Student: What are the two sequences?

Tutor: The target is an LptE family protein from a Nitrospinota bacterium: MARKLRAAFFLAVLFLAPSCGYRLAGQENRLPETIRTIYVSIFVNDTKEPNLELLVTNAIIEKFKHDGRLGVASAKDADSVLSGTIEKYSLEPLVYDAYNNAAKYRLRMRVKVKFEDKTGKGVLVEKSIASQWDYIVGASIIADEMSRVDAVNQASAYTGDKILGLLLEGF

The starting design is a 73-residue minibinder: MITEEEQLDRDMQDFFLAVRFILEQYVEQAKRLGLSREEMYERMEKNLPKFLARLAEKYVKRLEQFLRERERQ

Co-folded model of the target and the binder:
């Protein structure tokens, strides 16, 4: 009897331990207790580069899902709304090859974001975030396009990290 | 050892592979955001000419070079 009770106790403790480990560092949440969920609307694309808004919006949603402190929800069900505008997008050649073709680009993007409390407080955060990501020009048209899309995803992931910091940690 | 015509054909194949990649990415991203088929097509109609033009620039430069060489002959 005592041996089986010890085993059950060890098994129960093992089920509890992972929860404690996850929440000890970097888990502060400065938002009001009424804000538990977020809707991320499709960002407005105010640039000449097509399709940025889908890539950027999805990359930012993935950051919120991975973080987990706010649940991603539909517009109808969410306590808060994140919206934004992609204001600038540029590719700047940084390095040229022996044939004077660009070999490396710096992708720059600026996104203005707005975070609103649907439970009564209105706009809590409104800020412009600049991001950049350097990438090597692909040897073919498809390879170069794949590298550019990856750079957009990386710059968007950086933007998502900055948004999480602003909302949940105050910086 | 490949001719200018063969390289031009390879560049065209590469262009179409890039178009396929972008369309596949676009559909995947739209599905993840839960866009309806109507919303997806509305956005595509607006944006498709723009990204095709952007992708074509590299190929068009090659074609212009090929055509100039033909005129000298």
């Amino acid at each position: 009897m005592a041996r089986k009770l010890r085993a059950a106790f060890f098994l129960a403790v093992l089920f509890l331990a992972p929860s404690c480990g996850y929440r000890l560092a970097g888990q502060e949440n400065r938002l009001p207790e009424t804000i538990r969920t977020i809707y991320v609307s499709i960002f407005v694309n105010d640039t000449k580069e097509p399709n940025l808004e889908l890539l950027v919006t999805n990359a930012i949603i993935e950051k919120f899902k991975h973080d987990g402190r706010l649940g991603v929800a539909s517009a109808k069900d969410a306590d808060s709304v994140l919206s934004g505008t992609i204001e600038k997008y540029s590719l700047e050649p940084l390095v040229y090859d022996a044939y004077n073709n660009a070999a490396k680009y710096r992708l720059r993007m600026r996104v203005k974001v707005k975070f609103e409390d649907k439970t009564g407080k209105g706009v809590l955060v409104e800020k412009s975030i600049a991001s950049q990501w350097d990438y090597i020009v692909g040897a073919s048209i498809i390879a170069d396009e794949m590298s550019r899309v990856d750079a957009v995803n990386q710059a968007s992931a950086y933007t998502g990290d900055k948004i999480l910091g602003l909302l949940l940690e105050g910086f | 050892m490949i001719t200018e015509e063969e390289q031009l054909d390879r560049d065209m194949q590469d262009f179409f592979l890039a178009v396929r990649f972008i369309l596949e990415q676009y559909v995947e991203q739209a599905k993840r955001l839960g866009l309806s088929r109507e919303e997806m097509y509305e956005r595509m109609e607006k944006n498709l000419p723009k990204f095709l033009a952007r992708l074509a620039e590299k190929y068009v430069k090659r074609l212009e070079q090929f055509l100039r060489e033909r005129e000298r002959q």

Student: Where do they meet?

Tutor: The binder's first and second helices cover a target site that includes Ile42, the stretch from Glu49 to Asn58, and the stretch from Ser140 to Val149. All structures and binding outcomes here are computed from models of the complex, not measured. Each step makes substitutions in the running best binder and is compared with it.

Student: What happens with Leu33→Gly and Arg54→Lys?

Tutor: They are predicted to weaken binding greatly. Leu33, in the first helix, rests against target Ile42, Leu54, Thr57 and Asn58, while glycine has no side chain to fill that space. On the second helix, Lys54 keeps arginine's salt bridge to target Glu49 but loses the one to Glu145. Lost nonpolar packing is a plausible cause, though the substitutions come together.

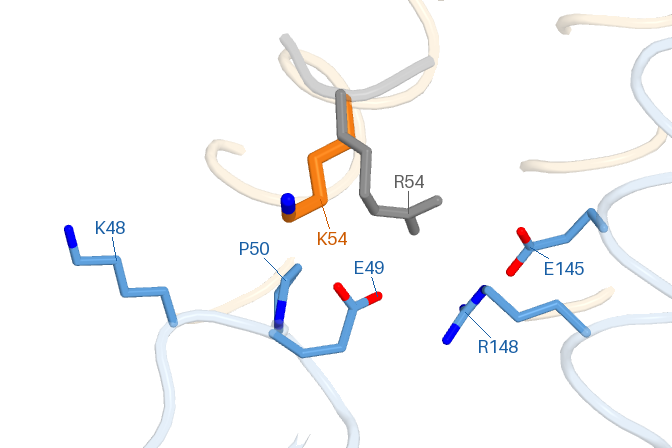
Arg54→Lys near target Glu49, Glu145 and Arg148, with the old side chain gray, the new one orange and target residues blue. Dashes in these pictures mark polar contacts in a single prediction; some don't hold up in repeat predictions, and the text doesn't count them.

Student: And Phe21→Gln with Arg54→Tyr?

Tutor: The predicted effect is negative. Phe21, in the first helix, lies across target Ile142, Glu145, Met146 and Val149; the smaller, polar glutamine retains only Met146. Tyr54 trades arginine's salt bridges for hydrogen bonds to target Glu145 and Arg148. Either the uncovered greasy surface or the missing charge could be responsible.

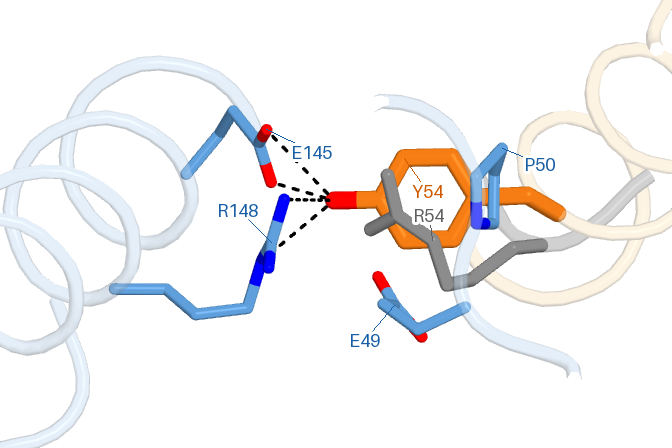
Arg54→Tyr beside target Glu49, Glu145 and Arg148.

Student: What about Ala30→Asp and Tyr59→Met?

Tutor: That design is a poorer predicted binder. Position 30 only grazes target Leu54 either way, but aspartate brings a charge near that nonpolar side chain, which may be costly. Met59 makes fuller contact with target Ile141 than tyrosine does, while binder Asp14 loses its hydrogen bonds to the backbone of target Ile141 and Ile142.

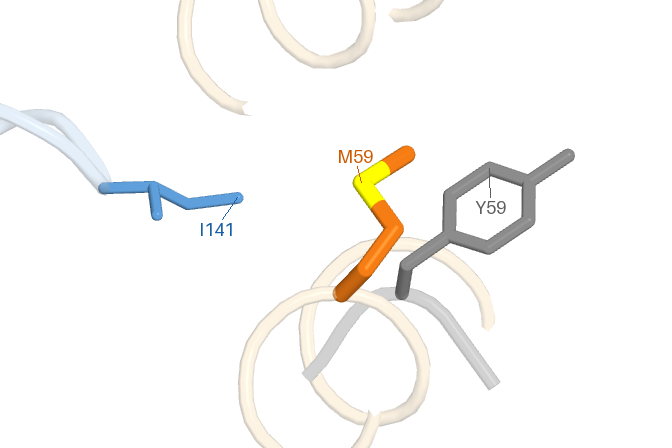
Tyr59→Met next to target Ile141.

Student: How do Leu17→Phe, Leu33→His and Tyr59→Leu fare?

Tutor: Predicted binding is about the same, so the starting design remains the running best. Phe17 has less contact with target Ile142 than leucine, whereas Leu59 settles against target Ile141. His33 keeps target Ile42 and replaces leucine's other packing with a hydrogen bond to Asn58. Gains and losses may cancel.

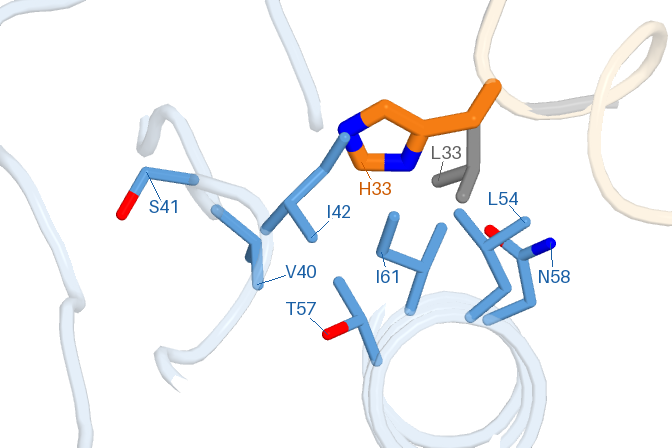
Leu33→His among target Ile42, Leu54, Thr57 and Asn58.

Student: What do Asp14→Leu and Gln29→Arg do?

Tutor: They are predicted to impair binding severely. Both lie in the first helix, where Asp14 hydrogen-bonds to the backbone of target Ile141 and Ile142, and Gln29 fits against target Leu54 and Leu55 while hydrogen-bonding to Asn58. The variant has no reliable modeled placement, so its contacts cannot explain the result.

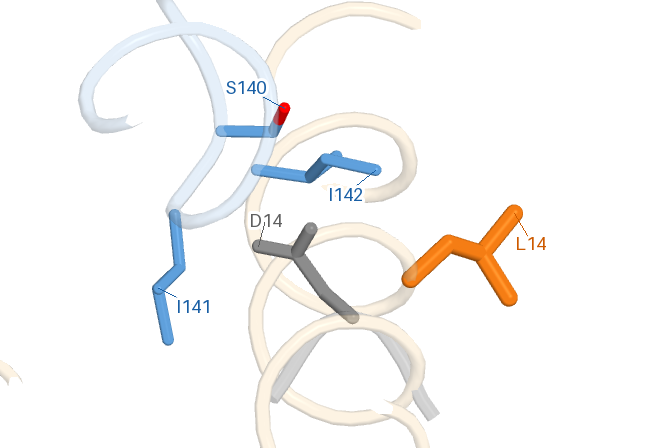
Asp14→Leu near target Ser140, Ile141 and Ile142, with the variant laid onto the earlier design's pose.

Student: And Phe15→Thr, Gln25→Phe and Tyr59→Trp?

Tutor: Together they are predicted to weaken binding. Phe25 covers target Leu55 and Val149, which glutamine only brushes. Thr15 stays as marginal to target Ile141 as phenylalanine, but Trp59 has no lasting target contact, and binder Ala18 and Lys58 also come away from Ile141. That loosening may outweigh the new packing.

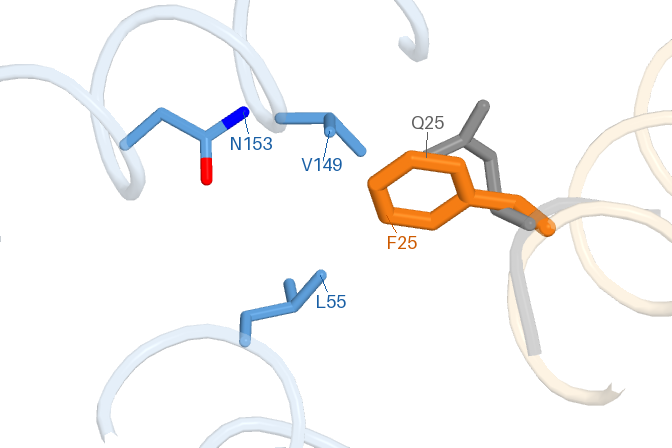
Gln25→Phe beside target Leu55, Val149 and Asn153.

Student: What comes of Asp14→His, Leu33→Ile and Lys58→Arg?

Tutor: The predicted effect is neutral. Ile33 reaches the same target residues as leucine, as suits a similar nonpolar side chain. His14 rests on target Ser140 and Ile142 without aspartate's hydrogen bonds. Arg58, in the second helix, keeps the salt bridge to target Asp144 and adds hydrogen bonds to the target backbone from Gly138 to Ser140, perhaps compensating.

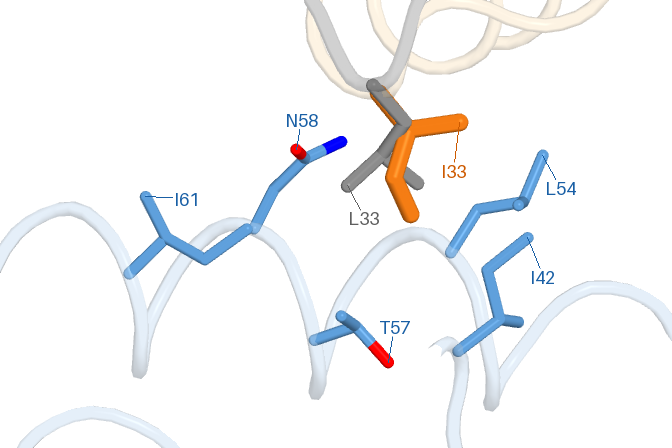
Leu33→Ile among target Ile42, Leu54, Thr57 and Asn58.

Student: How about Leu17→Ala, Ala18→Val and Gln29→Glu?

Tutor: The result is a much poorer predicted binder. Ala17 largely gives up leucine's contact with target Ile142. Val18 adds target Glu145 to alanine's contacts with Ile141 and Ile142, yet binder Asp14 loses its hydrogen bonds to their backbone, which could reflect crowding. Glu29 still hydrogen-bonds to target Asn58, but places a charge against Leu54 and Leu55.

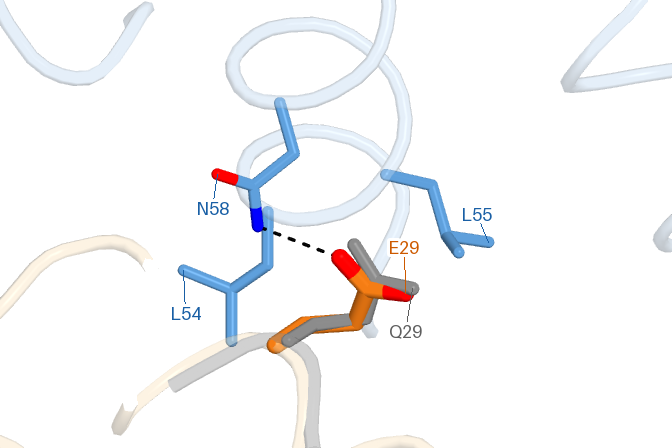
Gln29→Glu beside target Leu54, Leu55 and Asn58.

Student: What follows from Phe21→Leu, Leu33→Arg and Lys50→Ala?

Tutor: They are predicted to impair binding. Of phenylalanine's target partners, Leu21 keeps only Ile142, so being nonpolar may not suffice there. Arg33 hydrogen-bonds to target Asn58, but leaves Leu54 and Thr57 and brings its positive charge near Lys65. Ala50 loses lysine's contact with target Pro50.

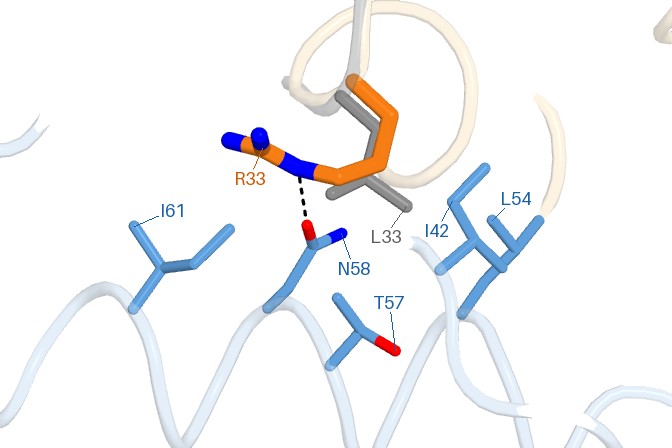
Leu33→Arg among target Ile42, Leu54, Asn58 and Ile61.

Student: And Leu17→Met with Gln29→His?

Tutor: Predicted binding is essentially unchanged. Methionine takes over leucine's contact with target Ile142. His29 preserves the packing against target Leu54, Leu55 and Asn58 and the backbone hydrogen bond to Asn58, though not glutamine's additional hydrogen bond. A polar, mostly uncharged side chain seems acceptable here.

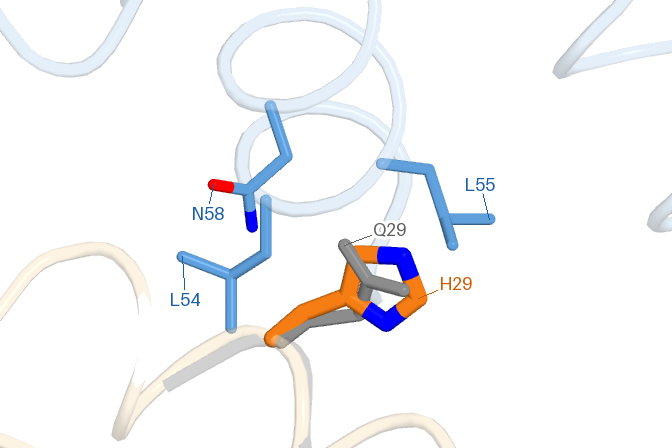
Gln29→His beside target Leu54, Leu55 and Asn58.

Student: What about Leu17→Tyr and Ala18→Val?

Tutor: The predicted effect is strongly negative. Tyr17 only skims target Ile142, Val18 again reaches target Glu145, and binder Asp14 again loses contacts around target Ser140 to Ile142. Both steps containing Val18 fare badly, suggesting little room for a branched side chain, although position 17 changes in both too.

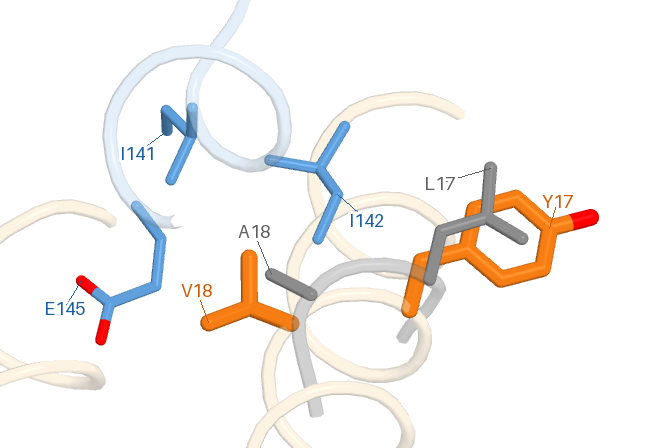
Ala18→Val and Leu17→Tyr near target Ile141, Ile142 and Glu145.

Student: How do Phe21→Trp and Glu69→Lys turn out?

Tutor: They are predicted to improve binding, and this design becomes the running best. Trp21 meets target Ile142, Glu145, Met146 and Val149, as phenylalanine does, but its larger ring may cover them more fully. Binder Asp14 gains a hydrogen bond to target Ser140, while binder Leu17 leaves target Ile142. Position 69 makes no lasting target contact either way, so tryptophan is the likelier contributor, though a charge effect remains possible.

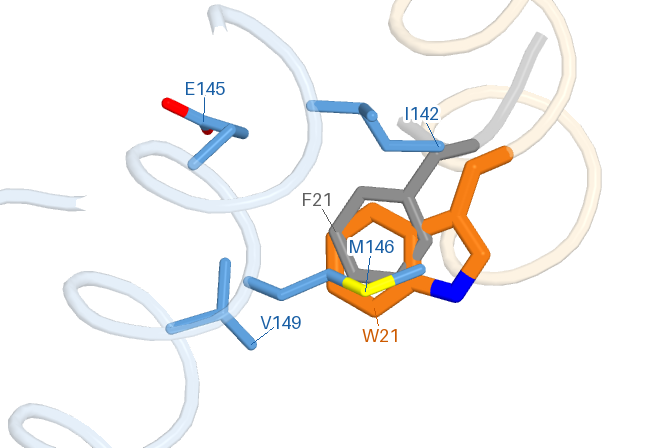
Phe21→Trp against target Ile142, Glu145, Met146 and Val149.

Student: What happens with Leu33→Ala and Arg43→Trp?

Tutor: This is a poorer predicted binder than the running best. Ala33 keeps target Ile42 but no longer reaches Leu54, Thr57 or Asn58. On the second helix, Trp43 lies against target Asn51 and Glu53, giving up arginine's Ile42 contact and Glu53 salt bridge. As with glycine, position 33 is probably underfilled.

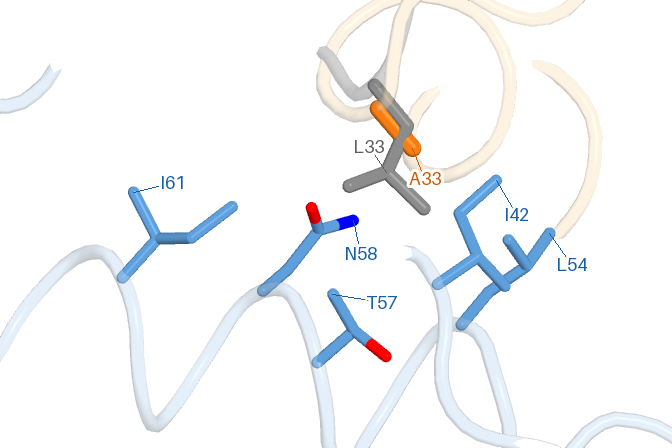
Leu33→Ala among target Ile42, Leu54, Thr57 and Asn58.

Student: And Leu35→Ile, Arg43→Tyr and Lys50→Glu?

Tutor: Predicted binding stays about level, so none is kept. Ile35, in the loop between the helices, shifts from target Ile42 to Leu54. Tyr43 packs against target Ile42, Glu53 and Leu54, while binder Lys46 takes over the salt bridge to Glu53, possibly covering for arginine. Glu50 touches target Pro50 just as lysine does.

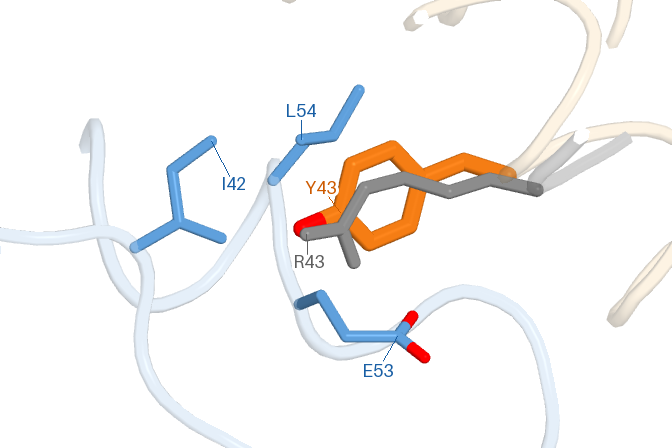
Arg43→Tyr beside target Ile42, Glu53 and Leu54.

Student: What do Asp14→Met, Ile22→Phe and Glu71→Ala do?

Tutor: They are predicted to strengthen binding, and all carry forward into the running best. Met14 gives up aspartate's hydrogen bonds but lies against target Ser140 and Ile142, where a flexible nonpolar chain may fit well. Phe22 contacts target Asn51, whereas isoleucine contacts Glu145. Binder Asn47 gains a hydrogen bond to the backbone of target Asn51, and binder Leu55 now meets target Ile141. Position 71 has no lasting target contact. No single substitution can take the credit.

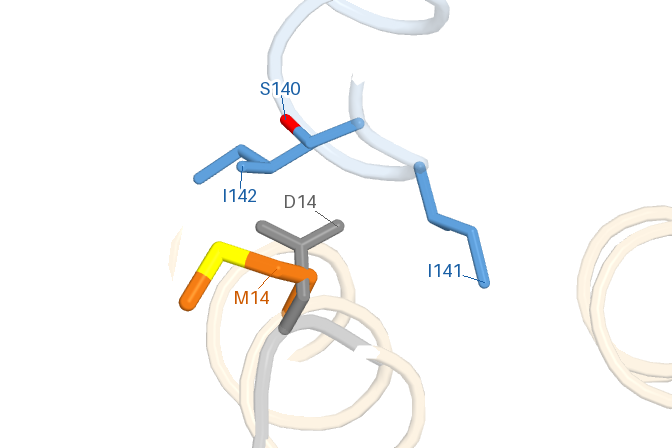
Asp14→Met near target Ser140, Ile141 and Ile142.

Student: How about Met14→Leu, Phe15→Tyr and Leu55→Ile?

Tutor: The predicted effect is negative. Leu14 keeps target Ser140 but loses Ile142, perhaps because it lacks methionine's reach. Tyr15 loses phenylalanine's faint contact with target Ile141, while Ile55 maintains leucine's packing there. Both steps that introduce Leu14 lose ground, though neither isolates it.

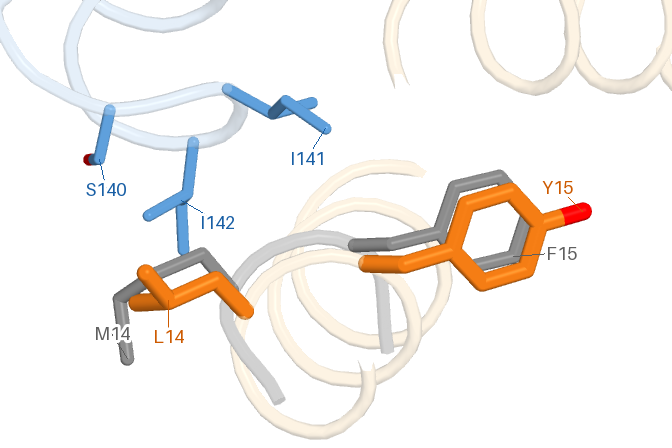
Met14→Leu and Phe15→Tyr near target Ser140, Ile141 and Ile142.

Student: And Asn47→Ala, Arg54→Lys and Gln65→Lys?

Tutor: They make no clear difference to predicted binding, and the running best stands. Ala47 loses asparagine's hydrogen bonds to target Asn51 and Glu53. Lys54 retains the salt bridge to target Glu49, packs against Pro50 and avoids arginine's closeness to the like-charged target Arg148, which may offset that loss. Lys65 drops glutamine's glancing contact with target Asn101. Lysine's apparent tolerance at 54 points toward Leu33→Gly as the first step's main problem, although the surrounding design differs.

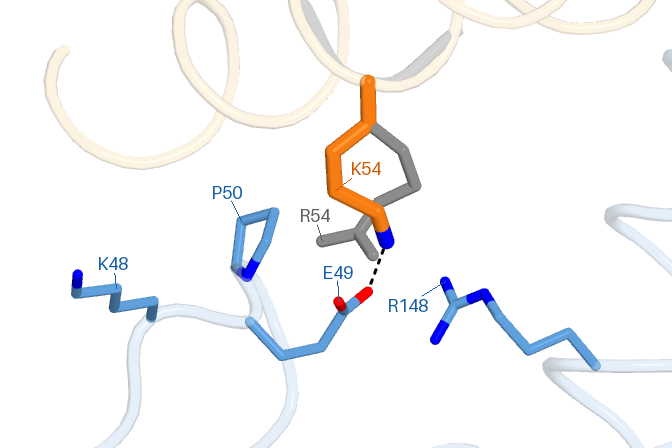
Arg54→Lys beside target Glu49, Pro50 and Arg148.

Student: Which design is best overall?

Tutor: The one carrying Asp14→Met, Phe21→Trp, Ile22→Phe, Glu69→Lys and Glu71→Ala. It is a better predicted binder than the start, with a confidently modeled interface: MITEEEQLDRDMQMFFLAVRWFLEQYVEQAKRLGLSREEMYERMEKNLPKFLARLAEKYVKRLEQFLRKRARQ

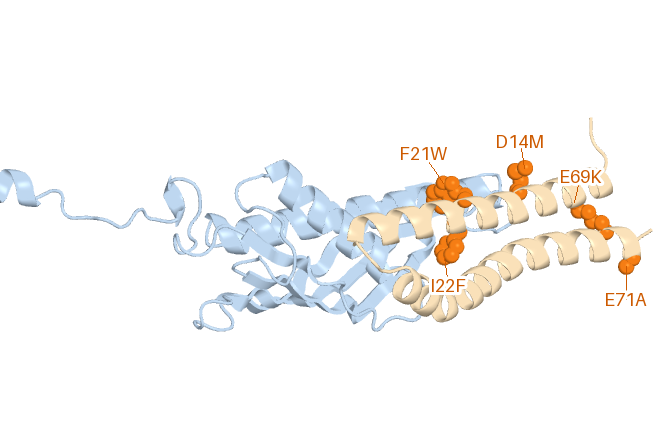
The whole final complex, with the target pale blue, the binder pale orange and side chains that differ from the start as orange spheres.

Student: So what does this target want from a binder?

Tutor: The predictions favor covering its nonpolar patches with side chains of suitable size. At binder position 21, that means a large aromatic, preferably tryptophan, over target Met146 and Val149. At binder position 33, it means leucine or isoleucine against target Ile42 and Leu54, with histidine apparently tolerated. Around target Ser140 to Ile142, they favor binder Met14 and a small Ala18, with binder Phe22 reaching target Asn51. Binder position 29 suits glutamine or histidine beside target Asn58, and positive side chains at binder positions 54 and 58 pair with target Glu49 and Asp144.

Because the substitutions come in groups, the warnings are inferences. The predictions disfavor glycine, alanine or arginine at binder position 33, smaller side chains at 21, valine at 18, leucine at 14, and charged residues at 29 or 30, beside target Leu54.